The target is a DUF3144 domain-containing protein.

Target sequence: MEVTNEEPEQTTGLTQGDLAMAAYALAETFNSYLEQYEAEDYGELSKEQMESSMDSLRTAFSKFDAILKAMKPQEEE

Starting antibody Fv, numbered sequentially along each chain: VH: DVQLQESGPSLVKPSQTLSLTCSVTGDSITSRDWSWIRKFPGNRLEYMGYVEKNGKAFYNPSLKSRISITRDTSKNQYYLDLNSVTTEDTATYYCANRRLEYWGQGTLVTVSA VL: DIVLTQSPATLSVTPGNSVSLSCRASQSVRFFLHWYQQKSHESPRLLIKYIRKSESGIPSRFSGSGSGTDFTLSINSVETEDFGMYFCQQSFTANPTFGGGTKLEIK

Structure prediction before any mutation:
Amino acid sequence: MEVTNEEPEQTTGLTQGDLAMAAYALAETFNSYLEQYEAEDYGELSKEQMESSMDSLRTAFSKFDAILKAMKPQEEE
Amino acid sequence: DVQLQESGPSLVKPSQTLSLTCSVTGDSITSRDWSWIRKFPGNRLEYMGYVEKNGKAFYNPSLKSRISITRDTSKNQYYLDLNSVTTEDTATYYCANRRLEYWGQGTLVTVSA
Amino acid sequence: DIVLTQSPATLSVTPGNSVSLSCRASQSVRFFLHWYQQKSHESPRLLIKYIRKSESGIPSRFSGSGSGTDFTLSINSVETEDFGMYFCQQSFTANPTFGGGTKLEIK
């Protein structure tokens, strides 16, 4: 049957550029947390809370990346 | 130190439900997400699914109608139920945390008439 | 689902020589690519996470490299204890997947 493909830009006011920047920020934040985690420097968090935060960041990053891939009708040079 | 140990039957007949238990020591099962993985003859690994620390489970789509992962927090155990097994479900079953850092020893389950 | 293709399927090597094991993803997994070792009658052991980060206690002769869709596990000066199966695994998507494995065996 038909798949309703609702583009985020059309329903939320978010552009492809906005989503790309958000994905970039999620990845950078994940990398920062990973460095702290590897150094066993959890700050105010427990090890488990840091792990949970990293899992959430990875999940969000993966979802944004999937949306961006689905939006790519553009010609590449 | 976190330790995991699988237990359950080593032989299951086709069409039955395969039920396994993972006993966790050294950590509370409500503190982490926990998963099941299996290794088929021929060395192919399959991530079966996991249960989050809040009790919500996620399943590999290839298994979604047959798989259930649950837990009993009072026993510090979590469980795999795989319904309607066939000989293709013969594998070594492992429990592990979601990040796959800690693994049980594995238990071979053979599905045979 | 993301398919991880490992090559070669079997790699025969004389101890002391170096080897490289390949993992290729059907689409980008960004940096969420990990390597596991499984020796006979043992559970898998995490070796390398996030492409190149060694897990605690892993010998320095193991290293990882690559990006996006092409990844390599390198073992410098293979030791007899290194023989066994090696698997790559991606954790980028909601349905994690494993590669088919490379068997490292004595030549």
């Amino acid at each position: 049957m038909e798949v309703t493909n609702e583009e985020p830009e059309q329903t939320t006011g978010l552009t492809q550029g906005d989503l790309a920047m958000a994905a970039y920020a999620l990845a950078e934040t994940f990398n920062s947390y990973l460095e702290q985690y590897e150094a066993e420097d959890y700050g105010e968090l427990s090890k488990e809370q840091m792990e949970s935060s990293m899992d959430s960041l990875r999940t969000a990053f993966s979802k944004f990346d999937a949306i961006l891939k689905a939006m790519k009708p553009q010609e590449e040079e | 130190d976190v330790q995991l140990q699988e237990s359950g039957p080593s032989l299951v007949k086709p069409s039955q439900t395969l039920s396994l238990t993972c006993s966790v020591t050294g950590d509370s099962i409500t503190s982490r997400d926990w998963s099941w993985i299996r290794k088929f003859p021929g060395n192919r690994l399959e991530y079966m699914g996991y249960v989050e620390k809040n009790g919500k489970a996620f399943y590999n789509p290839s298994l979604k109608s047959r798989i259930s992962i649950t837990r009993d927090t009072s026993k510090n155990q979590y469980y795999l139920d795989l319904n309607s097994v066939t000989t293709e479900d013969t594998a070594t079953y492992y429990c592990a945390n979601r990040r796959l850092e800690y693994w049980g020893q594995g238990t071979l389950v053979t599905v045979s008439a | 689902d993301i398919v991880l293709t490992q090559s070669p399927a079997t790699l025969s090597v004389t101890p002391g020589n170096s080897v490289s094991l390949s993992c290729r993803a059907s689409q980008s997994v960004r940096f969420f690519l990990h390597w596991y070792q499984q020796k006979s009658h043992e559970s898998p052991r995490l070796l390398i996470k996030y492409i190149r980060k060694s897990e605690s206690g892993i010998p320095s002769r193991f290293s990882g490299s690559g990006s996006g869709t092409d990844f390599t596990l390198s073992i410098n000066s293979v030791e007899t204890e290194d023989f066994g199966m090696y698997f790559c695994q991606q954790s980028f998507t909601a349905n994690p997947t494993f590669g088919g494995g490379t068997k490292l065996e004595i030549k």

All structures and binding effects described here are predicted by computation, and none has been measured in a laboratory.

After the VH R32Q swap, the binder is predicted to lose affinity relative to the baseline, which is the starting design. VH R32, in CDR-H1, forms a salt bridge with target E51. Glutamine cannot supply that charge, a plausible reason for the loss, although the variant cannot be placed reliably on the target.

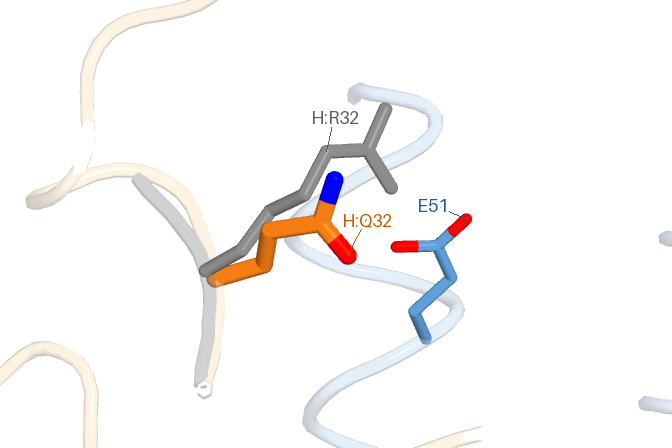
VH R32Q near target E51, laid onto the baseline pose, with the old side chain gray, the new one orange and the target blue. Here and below, any dashes link polar atoms that lie close in one sampled model; the text counts only contacts that most of the models share.

With VH R99N and VH E101Q together, predicted binding deteriorates sharply. In the baseline's CDR-H3, R99 rests against target E51, while E101 sits close to the same acid. Neutralizing VH E101 might relieve repulsion, but the variant also gives up a long, positive side chain. Its pose is uncertain, and the two effects cannot be separated.

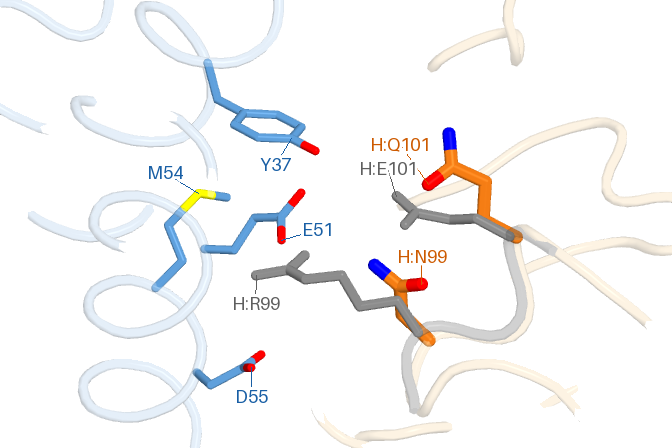
VH R99N and E101Q, laid onto the baseline pose, with target Y37, E51, M54 and D55.

Introduced into this binder, VL S28T is a large setback for modelled binding. VL S28, in CDR-L1, only grazes target K69, and threonine keeps the hydroxyl while adding a methyl group. No dependable pose emerges, and the original contact does not explain so large an effect.

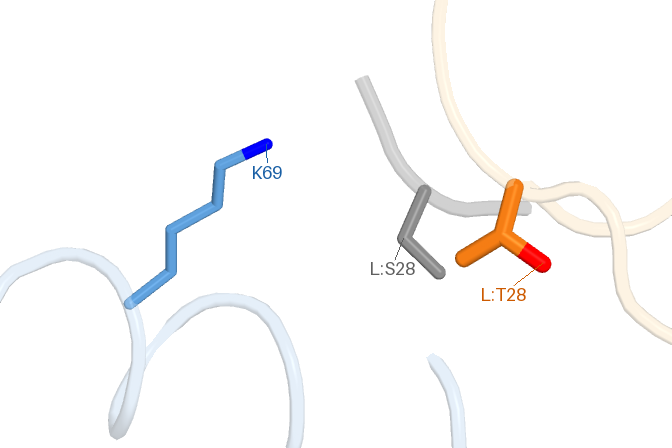
VL S28T with target K69.

When it comes to VL R30M with VL S91Q, predicted binding gets much worse. VL R30 lies against target F61 and forms a salt bridge with target D65, which methionine cannot do. VL S91, in CDR-L3, hydrogen-bonds to target R58 through its backbone, so glutamine could keep the bond in principle but would need more room. Without a reliable pose, neither swap can be singled out.

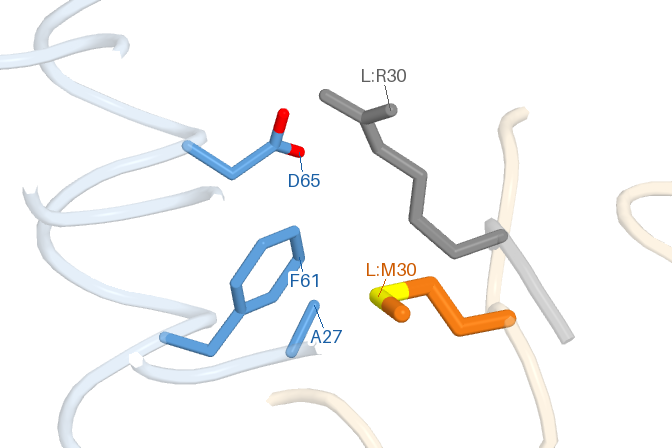
VL R30M with target A27, F61 and D65.

The VH R99Y swap is predicted to be strongly affinity-reducing. It replaces the flexible, positive side chain resting on target E51 with a neutral ring, and the variant's placement is unresolved. This acidic part of the target appears to suit arginine better than aromatic bulk.

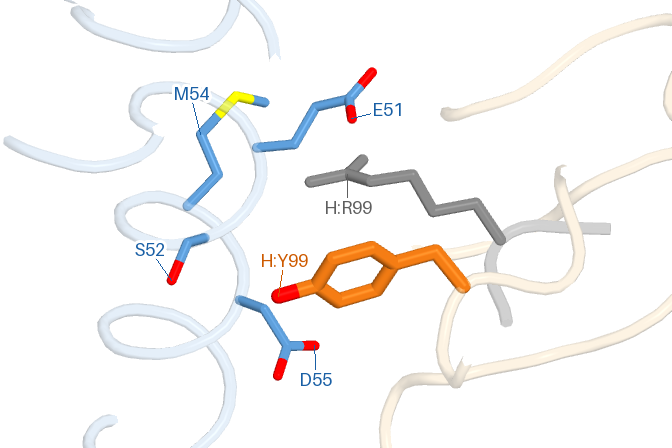
VH R99Y with target E51, S52, M54 and D55.

Against the target, the variant with VL F31H and VL T93N is predicted to perform on par with the baseline. VL F31 contacts target F30 and N31, whereas histidine contacts target L34 instead. At VL 93, asparagine brushes target R58 and S62 just as threonine does.

Elsewhere, VH R99 gains a salt bridge with target E51, and VL K49 meets target Y37 through packing and a hydrogen bond. The salt bridges of VH R32 and VL R30 disappear, as does an unfavorable approach of VH D33 to target D55. These changes may roughly cancel, and the starting design remains the baseline.

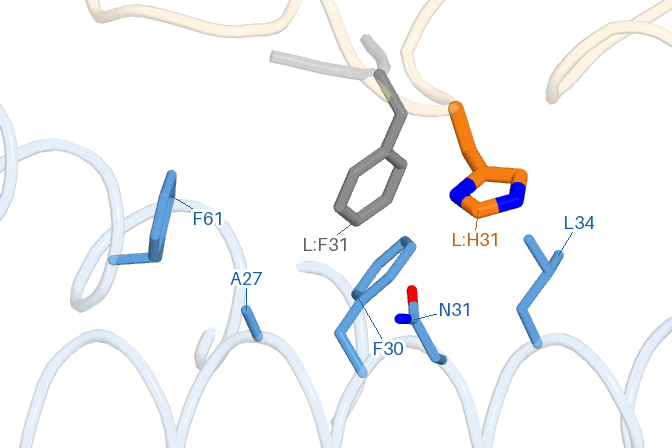
VL F31H with target A27, F30, N31, L34 and F61.

After VL F31H is paired with VL T93W, the binder shows a large predicted loss in affinity. This variant differs from the previous one only at VL 93, so tryptophan is much less well tolerated there than asparagine, at least alongside VL H31. The bulky ring may not fit where threonine only skims target R58 and S62, but there is no trustworthy pose to confirm a clash.

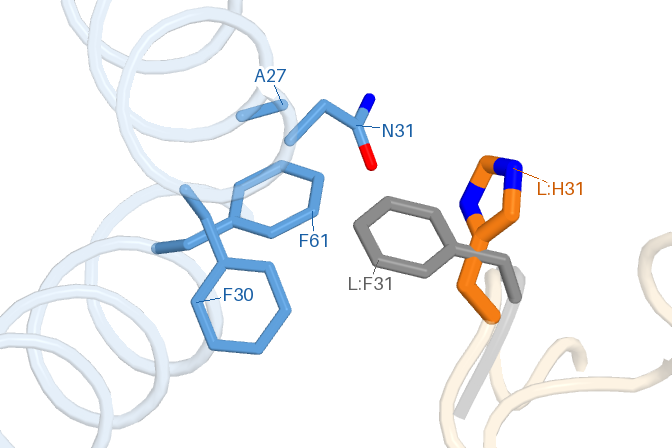
VL F31H from the variant with T93W, laid onto the baseline pose, with target A27, F30, N31 and F61.

With VL F31W, predicted binding improves over the baseline. Tryptophan retains the contacts with target F30 and N31, extends to target A27 and F61, and hydrogen-bonds to target N31. Its broad ring and NH donor seem well matched to a largely nonpolar helical surface with an amide beside it. This variant becomes the baseline.

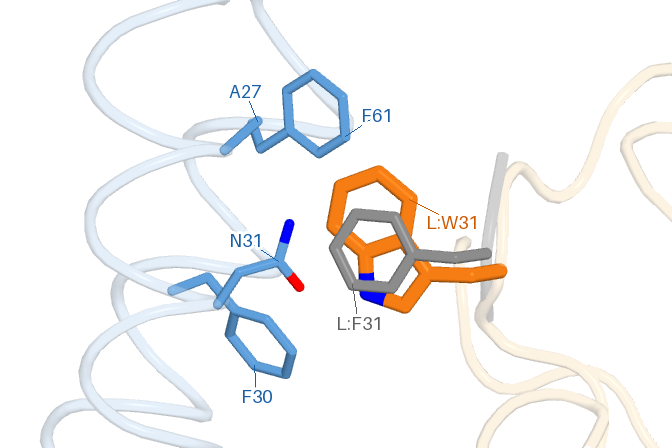
VL F31W with target A27, F30, N31 and F61.

Introduced into that baseline, VL Y50H is a major setback for predicted binding. VL Y50, in CDR-L2, lies across target F30 and L34. A smaller, more polar ring would probably cover these hydrophobic side chains less well, though the variant's pose is too uncertain to show this.

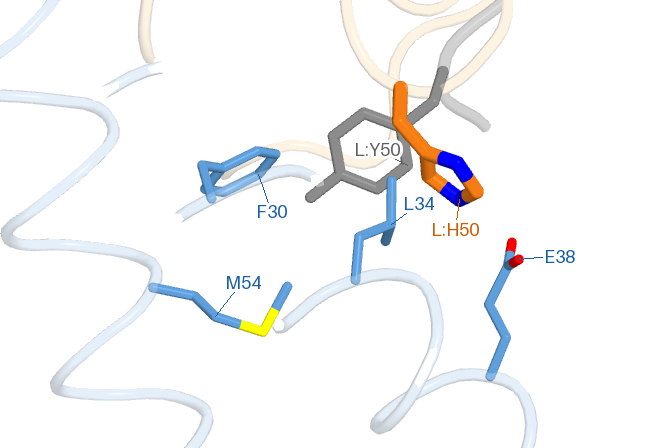
VL Y50H with target F30, L34, E38 and M54.

In the case of VH E101G, modelled binding gets worse. The swap removes a negative charge near target E51, which looks helpful in isolation, but glycine makes no consistent target contact and the binder adopts a different pose. The glutamate may help support the conformation of CDR-H3, which glycine would loosen.

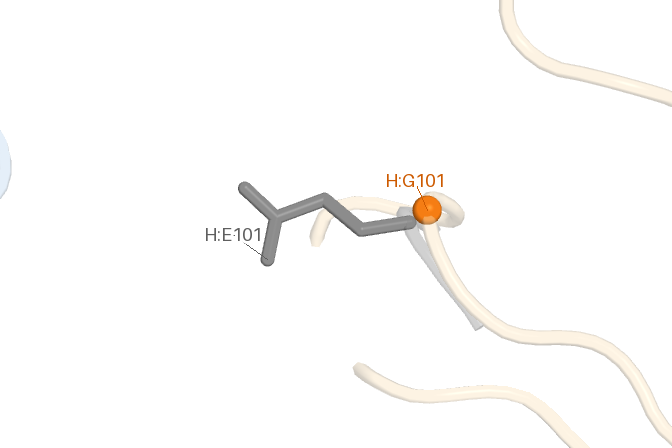
VH E101G, with the old binder laid onto the new pose and no target residue close enough to draw.

The prediction for VL F32L is a strong reduction in affinity. VL F32, in CDR-L1, sits against target F30, R58 and F61, where a flat ring can engage both aromatic neighbors and the arginine. Leucine yields no well-defined pose, suggesting that hydrophobicity alone is not enough at this site.

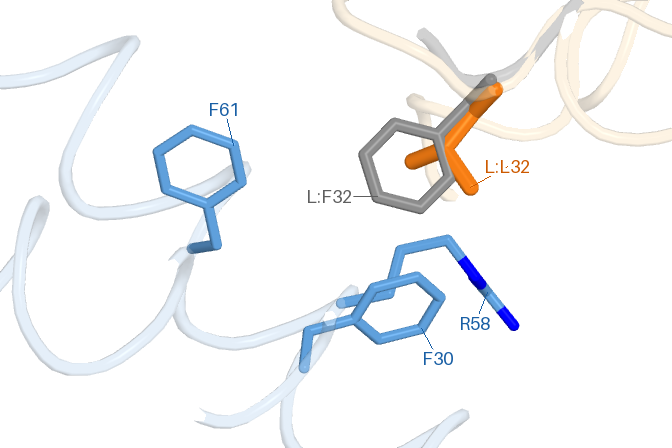
VL F32L, laid onto the baseline pose, with target F30, R58 and F61.

The variant with VL F92L and VL A94D, both in CDR-L3, is predicted to perform better than the baseline. VL F92 contacts target F61, S62 and D65, with a backbone hydrogen bond to S62. Leucine keeps that bond and the F61 contact, gives up D65, and adds a backbone hydrogen bond to target R58.

VL A94 has no lasting target contact, whereas aspartate forms a salt bridge with target R58. Elsewhere, VH R99 loses its packing against target E51. Better engagement of target R58 plausibly explains the gain, but neither swap is tested alone. Both are carried into the new baseline.

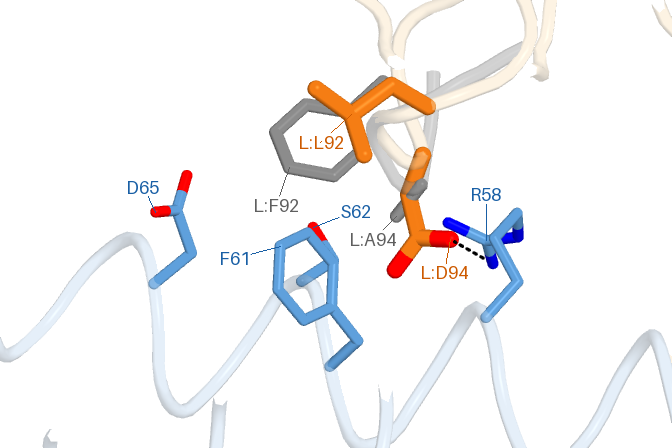
VL F92L and A94D with target R58, F61, S62 and D65.

After VL Y50F and VL K53D, predicted affinity falls far below the baseline. VL Y50 now contacts target F30, L34, Y37 and M54. VL K53 lies along target Y37 and E38, hydrogen-bonds to the E38 backbone and forms a salt bridge with target E40. Aspartate would bring a negative charge to these acids, a likely penalty. However, the pose is unreliable, and the lost tyrosine hydroxyl may also matter.

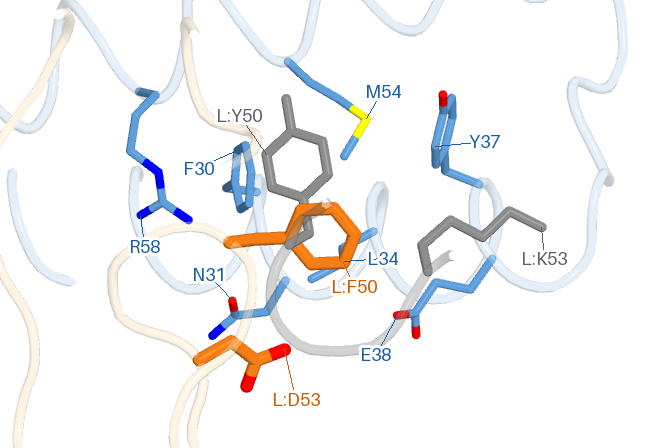
VL Y50F and K53D with target F30, N31, L34, Y37, E38, M54 and R58.

With VH E101R, modelled binding deteriorates severely. Reversing the charge could in principle turn repulsion from target E51 into attraction, but arginine finds no stable partner on the target and the pose changes. As with glycine, the result hints at a structural role for VH E101 that outweighs its apparent charge mismatch.

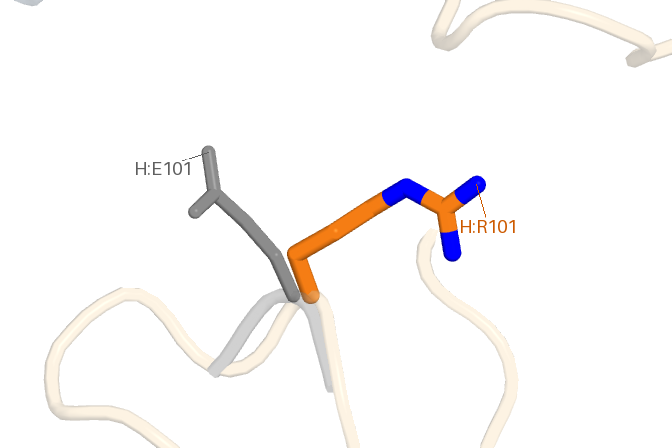
VH E101R, with the old binder laid onto the new pose and no target residue close enough to draw.

In this binder, VH R99H is a setback for predicted binding. In the current baseline, VH R99 forms salt bridges with target E48, E51 and D55. Histidine, shorter and mostly uncharged, makes only glancing contact with target D55, and VL W31 also loses its hydrogen bond to target N31. Together with the asparagine and tyrosine variants, this suggests that VH 99 needs both reach and positive charge.

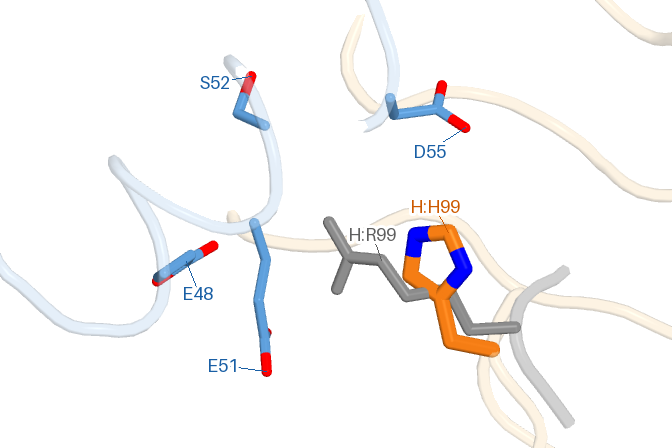
VH R99H with target E48, E51, S52 and D55.

As for VL R30Y, predicted binding gets better. In this baseline, VL R30 touches target F61 but no longer has its original salt bridge with target D65. Tyrosine lies against both residues and hydrogen-bonds to D65, so a ring with a polar tip appears to serve the aromatic and the acidic neighbor at once. The swap joins the baseline.

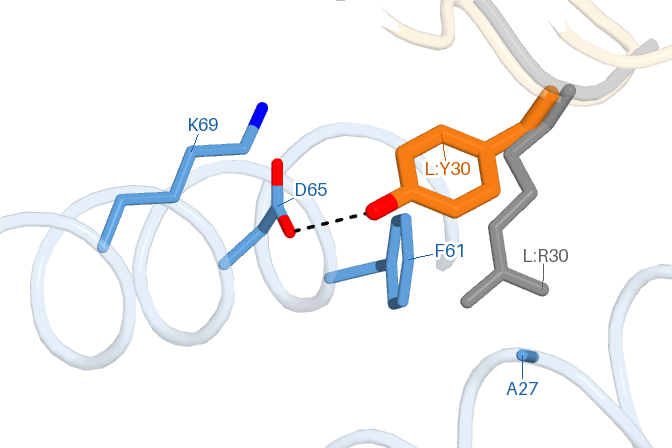
VL R30Y with target A27, F61, D65 and K69.

The combination of VL Y30F and VL L92R is predicted to be strongly affinity-reducing. Phenylalanine contacts target A27 and F61 but loses both the packing and the hydrogen bond with target D65. Arginine at VL 92 takes up D65 in a salt bridge and stays against target F61, while its backbone hydrogen bond moves from target R58 to S62.

Further away, VL Q27 loses its hydrogen bond to target K69, VL Y50 its contact with target Y37, and VL K53 its bond to the target E38 backbone. The new salt bridge apparently cannot offset these losses, although the decline cannot be assigned to either swap alone.

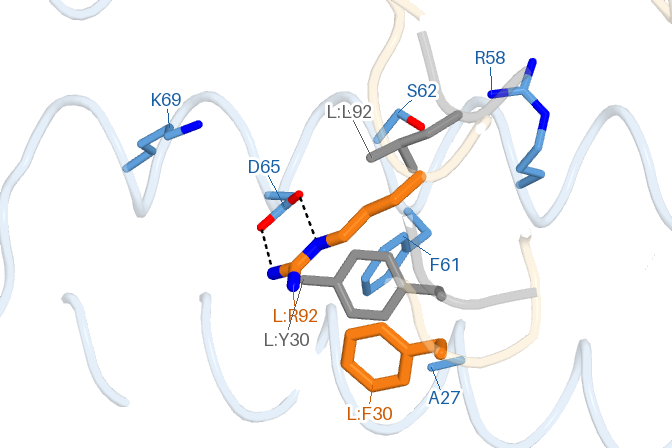
VL Y30F and L92R with target A27, R58, F61, S62, D65 and K69.

The best design carries VL R30Y, F31W, F92L and A94D with an unchanged VH. Its interface is modelled with confidence, and it is predicted to bind far better than the starting design.

Final sequence: VH: DVQLQESGPSLVKPSQTLSLTCSVTGDSITSRDWSWIRKFPGNRLEYMGYVEKNGKAFYNPSLKSRISITRDTSKNQYYLDLNSVTTEDTATYYCANRRLEYWGQGTLVTVSA VL: DIVLTQSPATLSVTPGNSVSLSCRASQSVYWFLHWYQQKSHESPRLLIKYIRKSESGIPSRFSGSGSGTDFTLSINSVETEDFGMYFCQQSLTDNPTFGGGTKLEIK

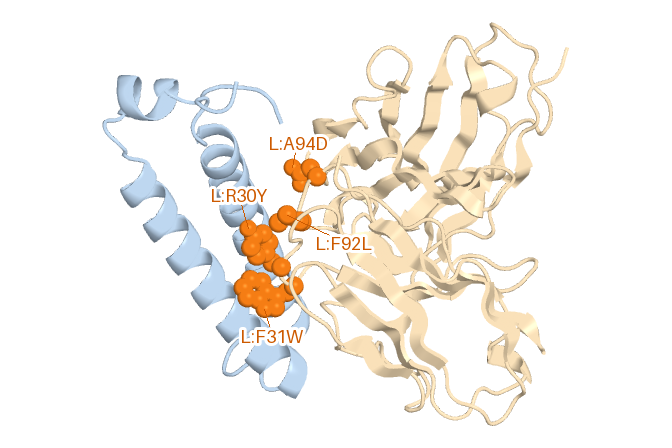
The whole final complex, with the target pale blue, the binder pale orange and side chains that differ from the start as orange spheres.

The predictions favor aromatic side chains over the target's helical surface around F30, L34 and F61. Tyrosine at VL 30 and tryptophan at VL 31 combine this coverage with hydrogen bonds to target D65 and N31, respectively, while VL F32 and Y50 are best kept. In CDR-L3, the favored arrangement pairs leucine at VL 92 with aspartate at VL 94, engaging target R58 through both backbone bonding and a salt bridge.

Toward the target's acidic residues, the models favor long, positive side chains. VH R99 pairs with target E51 and D55, VL K53 with target E40, and, though never varied, VL K49 with target E51 and VL R52 with target E38.

The predictions argue against smaller replacements for VL F32 and Y50, neutral residues at VH 99, and probably an acid at VL 53 or a bulky ring at VL 93. They also favor retaining VL S28, VH R32 and VH E101, since a marginal contact or an apparent charge mismatch does not mean that a position is free to change.